# Mutating a nanobody against a HicB-like antitoxin

The target is a bacterial HicB-like antitoxin domain-containing protein.

Target sequence: MRYTIIIEHGPENFSAYAPDFPGCVAAANTERETLALMKEALEMHIEDMRERGEPIPQPSEIREVEVAA

Starting nanobody binder, numbered sequentially along the chain: QVQLQESGGGLVQAGGSLRLSCAAAGRTDDIAQMGWFRQAPGKEREFVGTMMIRFDKPYYADSVKGRFIISRDNAKNTVYLQMNSLKPEDTAVYYCAAAVQEPGDPRVYLYWGQGTQVTVSS

In silico complex, binder last:
Amino acid sequence: MRYTIIIEHGPENFSAYAPDFPGCVAAANTERETLALMKEALEMHIEDMRERGEPIPQPSEIREVEVAA
Amino acid sequence: QVQLQESGGGLVQAGGSLRLSCAAAGRTDDIAQMGWFRQAPGKEREFVGTMMIRFDKPYYADSVKGRFIISRDNAKNTVYLQMNSLKPEDTAVYYCAAAVQEPGDPRVYLYWGQGTQVTVSS
């Protein structure tokens, strides 16, 4: 199953969150390590939801629209 | 709105151990991860490891796996770094960091401590 990750680059680190899983985040000093940590965090989050009987959300769809600036 | 205070740094012989502590104060309910970075002289800051607070699950950088142990005391909002089998290359300033995501705000805010010096002599 594939879920969307949003990456943010700060002055001292990278961070990430998942729109489909509020509270599931990661931070490390490189993008690669941040994504690896984010994967671990998501897997733990989903496992915990399953153990509690919570439904796993379907992945959100990403769409783009062109706007006048 | 989160304050972090490290303690436990110092001078230790190679092969020795140290335990660092990081206490969180302020609005601690939304801390998702709390962990450790380090910066050696002349090097970029390096991720060491973190605690996924909700799950009591640590995650470690490869350079420290098997030697460092992250644990926490939830009642005191404190995360520990037990450093074993220390090597001279572990010499660095160790920073505590907390990743926070508040309800209703998808952005991740990172809060840093002031750092604690660890020096490993041969």

Every structure here is modelled, and every binding outcome is a prediction drawn from those models, not a measurement.

1. The binder's CDR3 uses Gln101 to hydrogen-bond to the backbone of target Gly23 and touch Val25, while its Arg107 grazes target Glu8 and Tyr17. Are glutamine 101 to aspartate and arginine 107 to glycine expected to keep, gain or lose binding? They are likely to lose it, so the starting design remains the parent, the best design so far. The variant cannot be placed reliably. Aspartate may be too short for the backbone bond, and it brings negative charge to an acidic target.

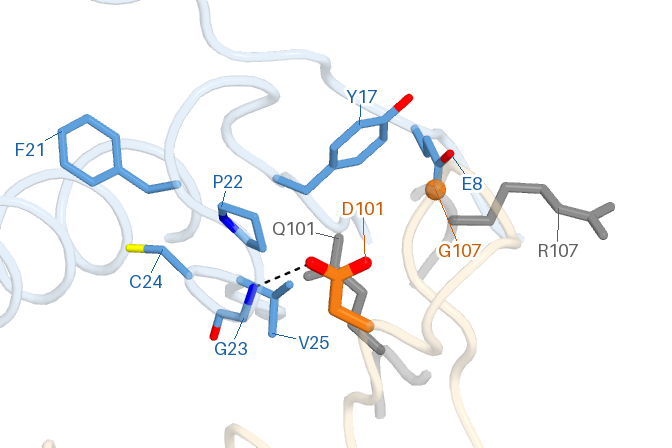
Glutamine 101 to aspartate and arginine 107 to glycine near target Glu8, Tyr17, Gly23 and Val25, with old side chains gray, new ones orange and target residues blue. Only one of the repeated predictions is pictured each time, with dashes for its possible hydrogen bonds; the text counts only contacts that most of the models share.

2. Binder Thr50, in CDR2, rests on the target's helical Leu37, and binder Val108 lies across target strand residues Ser15, Tyr17 and Val25. Do threonine 50 to isoleucine and valine 108 to isoleucine favour binding or disfavour it? They are predicted to disfavour it, and the parent stays. No dependable binding mode emerges, perhaps because one site or both lack room for extra bulk.

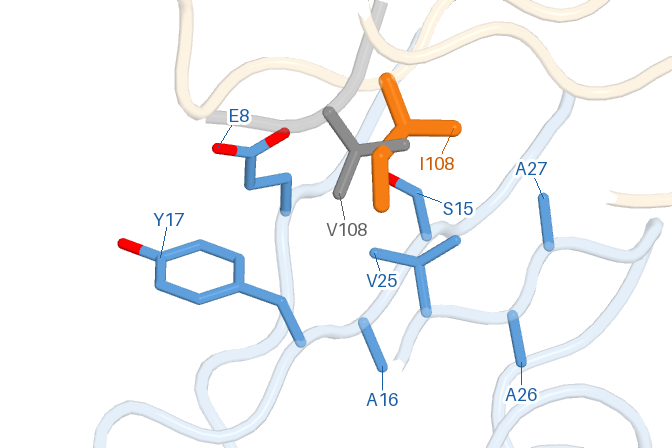
Valine 108 to isoleucine beside target Ser15, Tyr17 and Val25.

3. Binder CDR2 follows the target helix: Met52 touches target Glu40 and Ala41, Arg54 pairs with target Asp48, and Phe55 covers target Met44, His45 and Asp48. Is binding predicted to improve with methionine 52 to serine, arginine 54 to lysine and phenylalanine 55 to valine? No, it worsens, and all three are dropped. The model is unsure where this variant sits. Serine and valine probably cover too little of the helix.

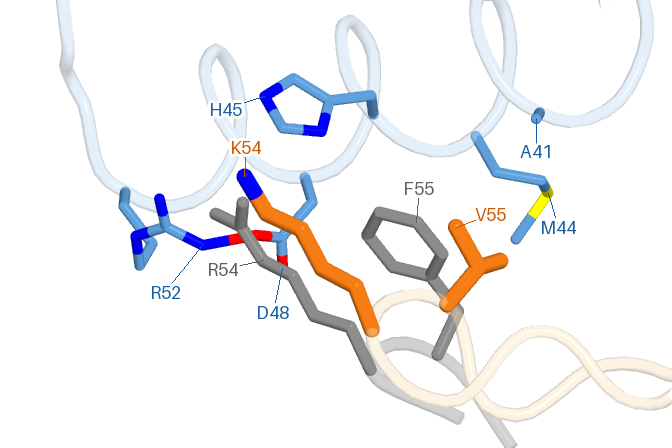
Phenylalanine 55 to valine and arginine 54 to lysine, overlaid on the parent's pose, near target Met44, His45 and Asp48.

4. Binder Ala99 skims target Val25 and Ala27, while binder Gln101 and Val108 hold the same strands. What do alanine 99 to glycine, glutamine 101 to glycine and valine 108 to leucine do to binding? They are predicted to impair it greatly, so the parent stands. With no trustworthy complex, the cause is uncertain, though two glycines could loosen CDR3 and leucine could crowd it.

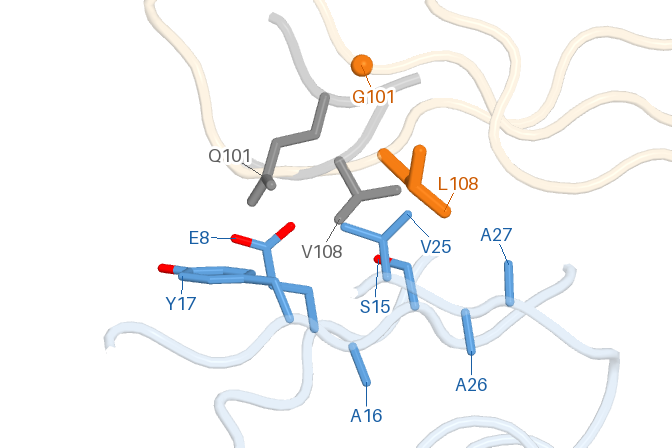
Valine 108 to leucine and glutamine 101 to glycine near target Ser15, Tyr17 and Val25.

5. Binder Met52 lies against target Glu40 and Ala41, and binder Lys57 against target Met44. Is a colleague right to expect poorer binding from methionine 52 to phenylalanine and lysine 57 to arginine? No, predicted binding is stronger, and this variant becomes the parent. Phe52 extends its contact to target Met44, while Arg57 adds a salt bridge to target Glu47. A broad ring and a far-reaching positive charge both seem suited to this greasy, acidic helix, but their contributions cannot be separated.

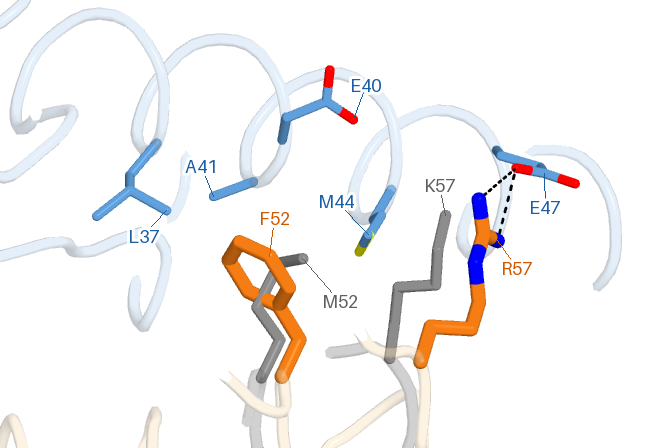
Methionine 52 to phenylalanine and lysine 57 to arginine against target Glu40, Ala41, Met44 and Glu47.

6. Binder Arg107 only brushes target Glu8. Is arginine 107 to glycine, by itself, expected to keep, gain or lose binding? It is likely to gain, and the mutation joins the parent. Gly107 makes only faint contact with target Glu8 and Tyr17, which explains little; glycine may let the loop settle more comfortably. This points to Asp101 as the liability in trial 1, although the parent differed then.

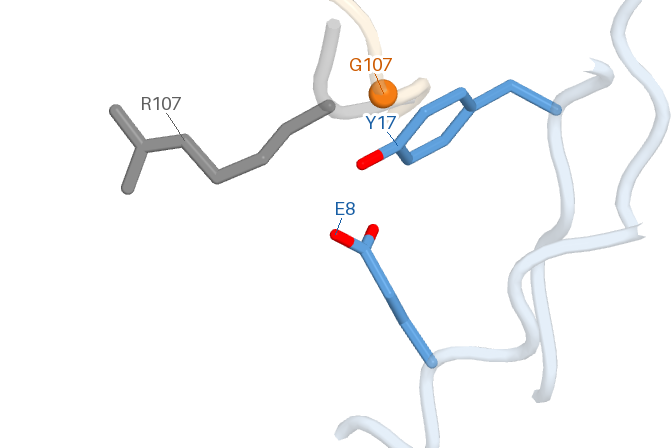
Arginine 107 to glycine beside target Glu8 and Tyr17.

7. Binder Ala99 hardly reaches target Ala27, and binder Asp105 has no stable target partner. Do alanine 99 to leucine and aspartate 105 to arginine favour binding or disfavour it? The prediction disfavours the pair, which is set aside. Leu99 spreads over target Val25, Ala26 and Ala27, while Arg105 finds no partner. Binder Gln33 loses target Ala26, and binder Phe37 loses target Asn29, suggesting that the added bulk shifts its neighbours in this parent.

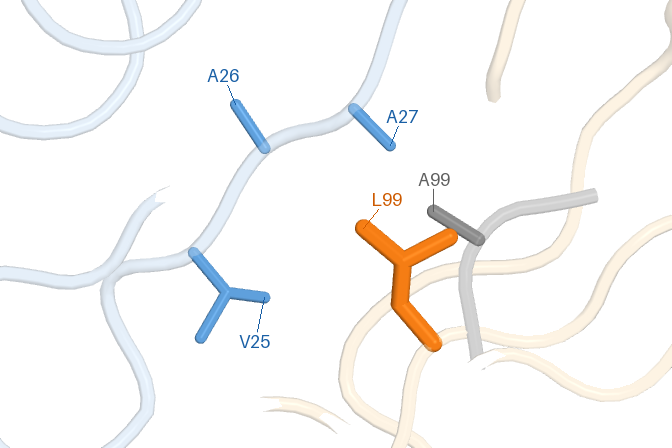
Alanine 99 to leucine over target Val25, Ala26 and Ala27.

8. Binder Arg54 now rests on target His45, near the like-charged target Arg52, and binder Gln101 lightly touches target Gly23 and Val25. Is binding predicted to improve with arginine 54 to tyrosine and glutamine 101 to glycine? No, it is far worse, and the parent stays. Tyr54 makes no lasting contact, Gly101 remains marginal, and the binder's framework loses hydrogen bonds to target Asn29 and Glu33. Glutamine may support the loop more than its light contacts suggest.

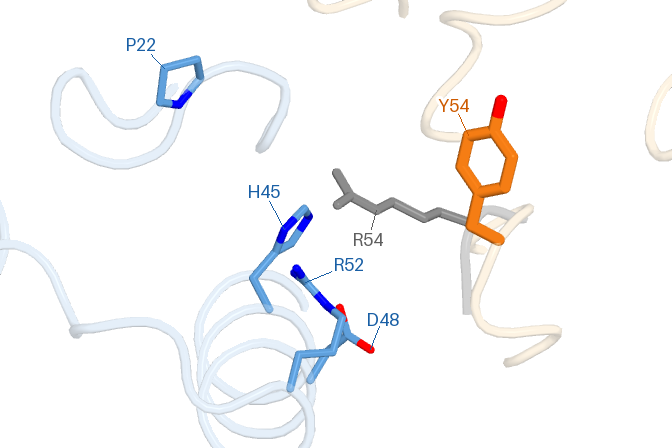
Arginine 54 to tyrosine near target His45, Asp48 and Arg52.

9. Binder Ala32, in CDR1, grazes target Val25, as does binder Gln101. What do alanine 32 to glycine and glutamine 101 to glutamate do to binding? They sharply impair it in the model, and neither is kept. Gly32 stays peripheral, and Glu101 hydrogen-bonds to the backbone of target Gly23, but the same framework bonds disappear. Added negative charge or a looser CDR1 may outweigh the new bond.

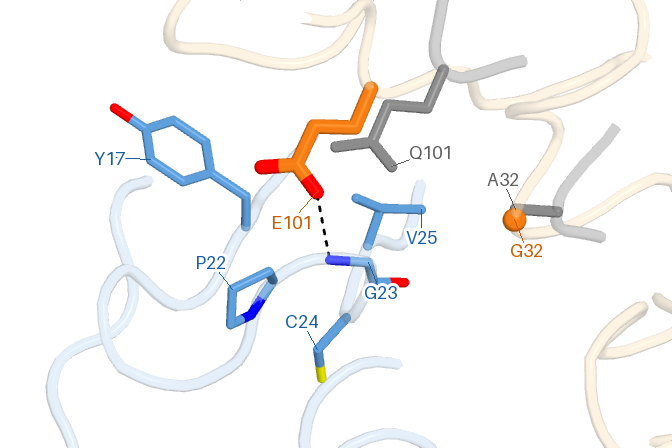
Glutamine 101 to glutamate and alanine 32 to glycine near target Gly23 and Val25.

10. Binder Ala99 and Gln101 sit lightly on the target strand running from Gly23 to Ala27. Is a colleague right to expect poorer binding from alanine 99 to tryptophan and glutamine 101 to serine? Yes, predicted binding is much poorer, so the parent holds. No convincing pose forms. Tryptophan may be too large here, and serine too short to stand in for glutamine.

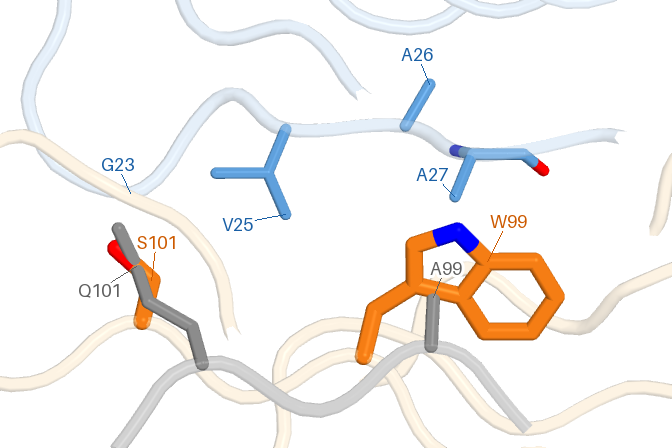
Alanine 99 to tryptophan and glutamine 101 to serine near target Gly23, Val25 and Ala27.

11. In the binder, Ala99 skims target Ala27, Val108 touches target Ser15 and Val25, and Leu110 meets target Asn13, Ala27 and Ala28. Are alanine 99 to leucine, valine 108 to glycine and leucine 110 to phenylalanine expected to keep, gain or lose binding? They are likely to gain, and all three enter the parent. Leu99 covers target Val25 through Ala27, Gly108 largely withdraws, and Phe110 lies on target Asn13 and Ala27. Binder Trp112 gains a hydrogen bond to the backbone of target Glu12. Removing the valine may make room that Leu99 lacked in trial 7.

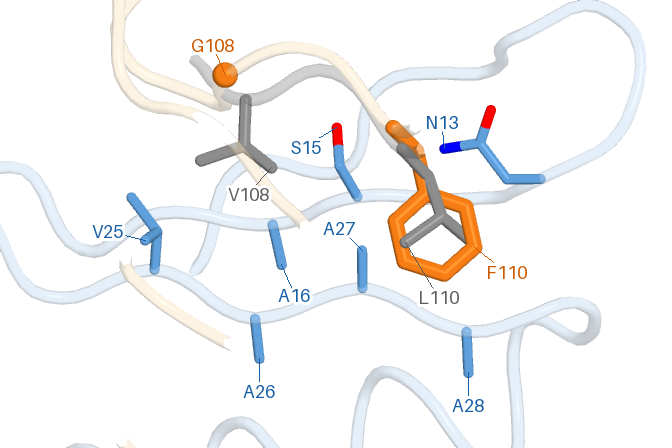
Leucine 110 to phenylalanine and valine 108 to glycine near target Asn13, Ser15, Val25 and Ala27.

12. Binder Phe55 covers target Met44, His45 and Asp48, and binder Phe110 covers target Asn13 and Ala27. Do phenylalanine 55 to tryptophan and phenylalanine 110 to isoleucine favour binding or disfavour it? They strongly disfavour it in the model and are discarded. Trp55 keeps the same partners, but Ile110 loses target Ala27, and binder Trp112 releases target Glu12 and Asn29. The lost ring at 110 is the likelier cause, though tryptophan may share the blame.

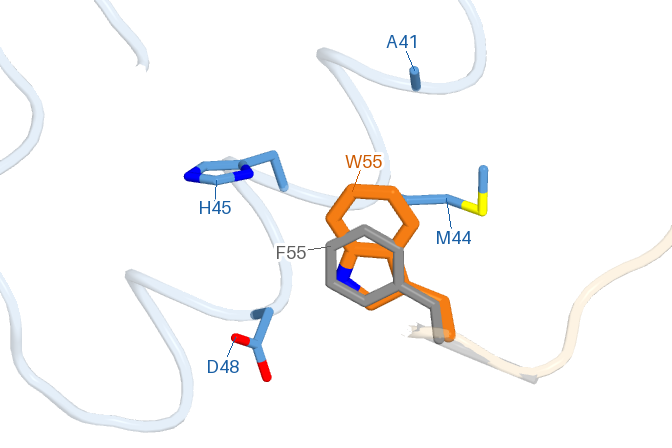
Phenylalanine 55 to tryptophan against target Met44, His45 and Asp48.

13. Binder Leu99 spans target Val25 through Ala27, and binder Phe110 also rests on that alanine. Is binding predicted to improve with leucine 99 to isoleucine and phenylalanine 110 to valine? No, it is much worse, and the parent is retained. Ile99 loses target Ala26, and Val110 loses target Ala27. Side chains that branch next to the backbone apparently cover this flat patch less well.

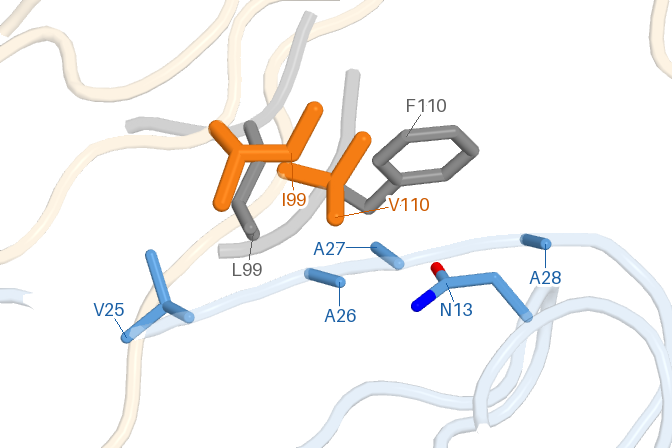
Leucine 99 to isoleucine and phenylalanine 110 to valine near target Asn13, Val25, Ala26 and Ala27.

14. Binder Phe52 and Tyr59 share target Leu37 and Glu40, while binder Phe110 covers target Asn13 and Ala27. What do phenylalanine 52 to tyrosine, tyrosine 59 to arginine and phenylalanine 110 to serine do to binding? They are expected to impair it severely, leaving the parent in place. The variant's position is unresolved. Each mutation makes a nonpolar contact more polar, and any could be responsible.

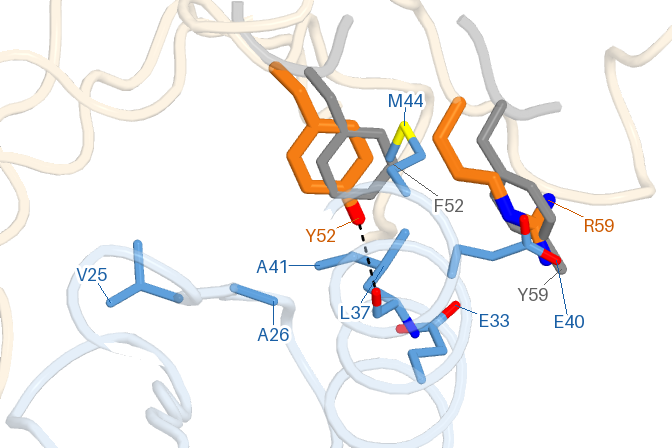
Phenylalanine 52 to tyrosine and tyrosine 59 to arginine near target Leu37, Glu40 and Met44.

15. Binder Phe55 lies on target Met44, His45 and Asp48, and binder Asp105 now sits near the like-charged target Glu8. Is a colleague right to expect poorer binding from phenylalanine 55 to tyrosine and aspartate 105 to arginine? No, predicted binding is stronger, and both are carried forward. Tyr55 hydrogen-bonds to target His45 and also reaches target Ala41. Arg105, partnerless in trial 7, now leans on target Glu8, and binder Gly107 hydrogen-bonds to that glutamate through its backbone. The hydroxyl, relief of charge repulsion, or both may help.

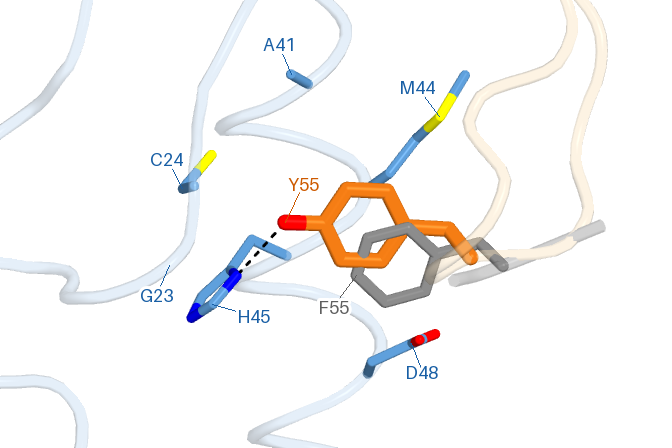
Phenylalanine 55 to tyrosine beside target Ala41, Met44 and His45.

16. Binder Leu99 covers target Val25 through Ala27, and binder Gly107 has its backbone bond to target Glu8. Are leucine 99 to phenylalanine and glycine 107 to isoleucine expected to keep, gain or lose binding? They are likely to lose it, so the parent stays. Phe99 additionally reaches target Ser15, and Ile107 touches target Glu8 and Tyr17, but the backbone bond is gone. The extra bulk may displace the loop despite the wider contact.

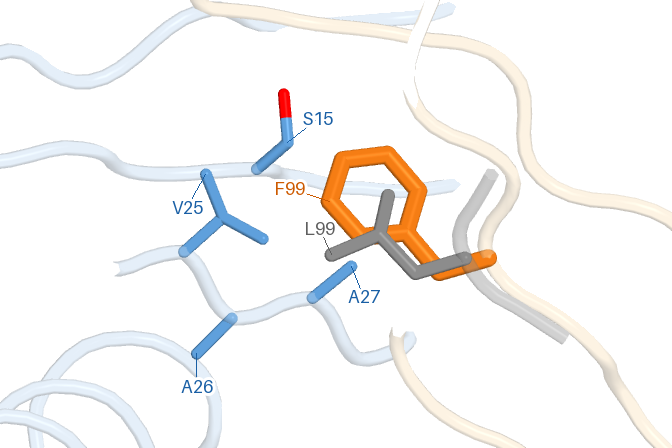
Leucine 99 to phenylalanine over target Ser15, Val25, Ala26 and Ala27.

17. Binder Phe52 sits on target Leu37, Glu40, Ala41 and Met44, and binder Leu99 on the Val25 strand of the target. Do phenylalanine 52 to glutamine and leucine 99 to isoleucine favour binding or disfavour it? They are predicted to disfavour it heavily, and neither is adopted. No reliable complex emerges. Polar glutamine probably suits the helix face poorly, and isoleucine may again fit less well than leucine.

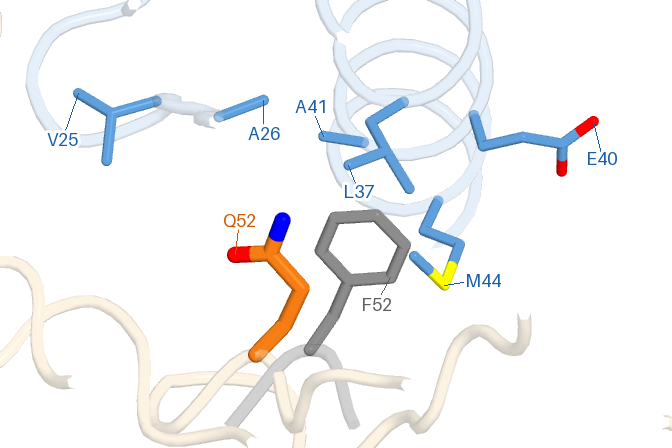
Phenylalanine 52 to glutamine near target Leu37, Glu40, Ala41 and Met44.

18. Binder Phe52 and Leu99 cover the target's helix and strand, and binder Arg105 touches target Glu8. Is binding predicted to improve with phenylalanine 52 to arginine, leucine 99 to glycine and arginine 105 to glutamate? No, it is far worse, and the parent is unchanged. The model cannot settle on a placement. Removing nonpolar cover while returning an acid beside target Glu8 plausibly compounds the damage.

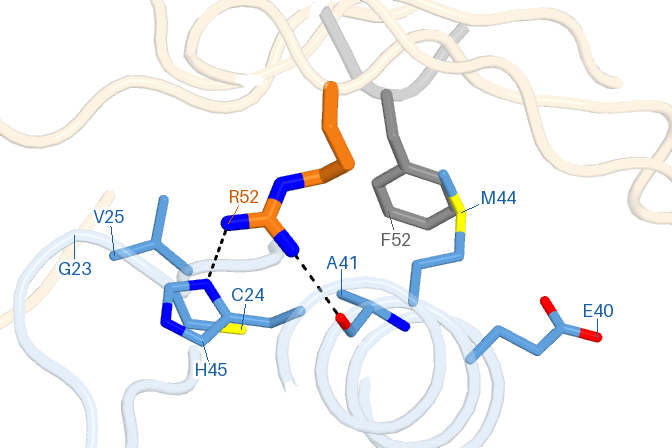
Phenylalanine 52 to arginine near target Glu40, Ala41 and Met44.

19. Binder Arg54 now hydrogen-bonds to the backbone of target Pro22 and Gly23. What does arginine 54 to alanine do to binding? It leaves predicted binding about the same, and the parent keeps its arginine. Ala54 gives up those bonds and only brushes target Asp48. They apparently add little, perhaps because ordering a flexible arginine costs about what it earns.

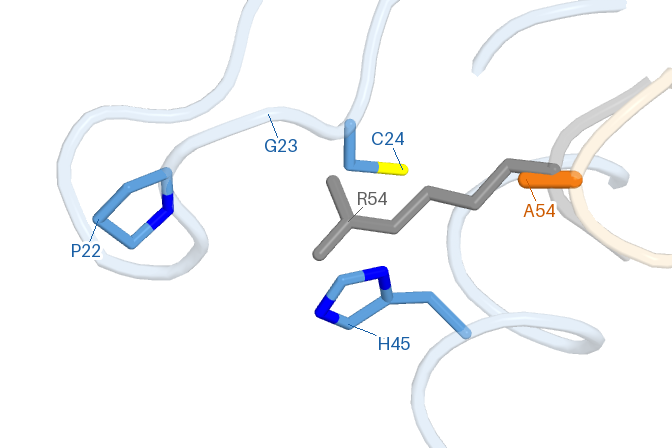
Arginine 54 to alanine near target Pro22, Gly23 and His45.

The best design overall comes from trial 15. It carries Phe52, Tyr55, Arg57, Leu99, Arg105, Gly107, Gly108 and Phe110, has a confidently modelled interface, and is predicted to bind far better than the starting design.

Final sequence: QVQLQESGGGLVQAGGSLRLSCAAAGRTDDIAQMGWFRQAPGKEREFVGTMFIRYDRPYYADSVKGRFIISRDNAKNTVYLQMNSLKPEDTAVYYCAALVQEPGRPGGYFYWGQGTQVTVSS

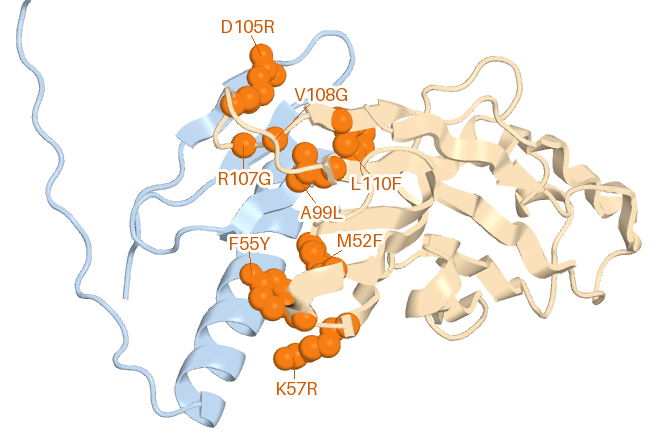
The final complex, with the target pale blue, the binder pale orange and side chains that differ from the start as orange spheres.

Against the target helix, the predictions favour aromatic side chains at binder positions 52, 55 and 59: phenylalanine over target Leu37, Ala41 and Met44, tyrosine beside target His45, and the original tyrosine over target Leu37 and Glu40. They favour arginine at binder positions 57 and 105, facing target Glu47 and Glu8, whereas binder Arg54 appears dispensable.

Against the target strands, they favour binder Leu99 and Phe110 over the patch from target Val25 to Ala27, with glycines at binder 107 and 108 and glutamine retained at 101. Binder framework residues Phe37, Arg45, Phe47 and Trp112 complete the interface around target Asn29 and Glu33.

The predictions discourage, in the binder, acids at 101 or 105, polar replacements at 52, bulk at 107 or 108, and small or branched substitutes for Leu99 and Phe110. Most of these preferences come from combined mutations, so they are best treated as a set that fits together.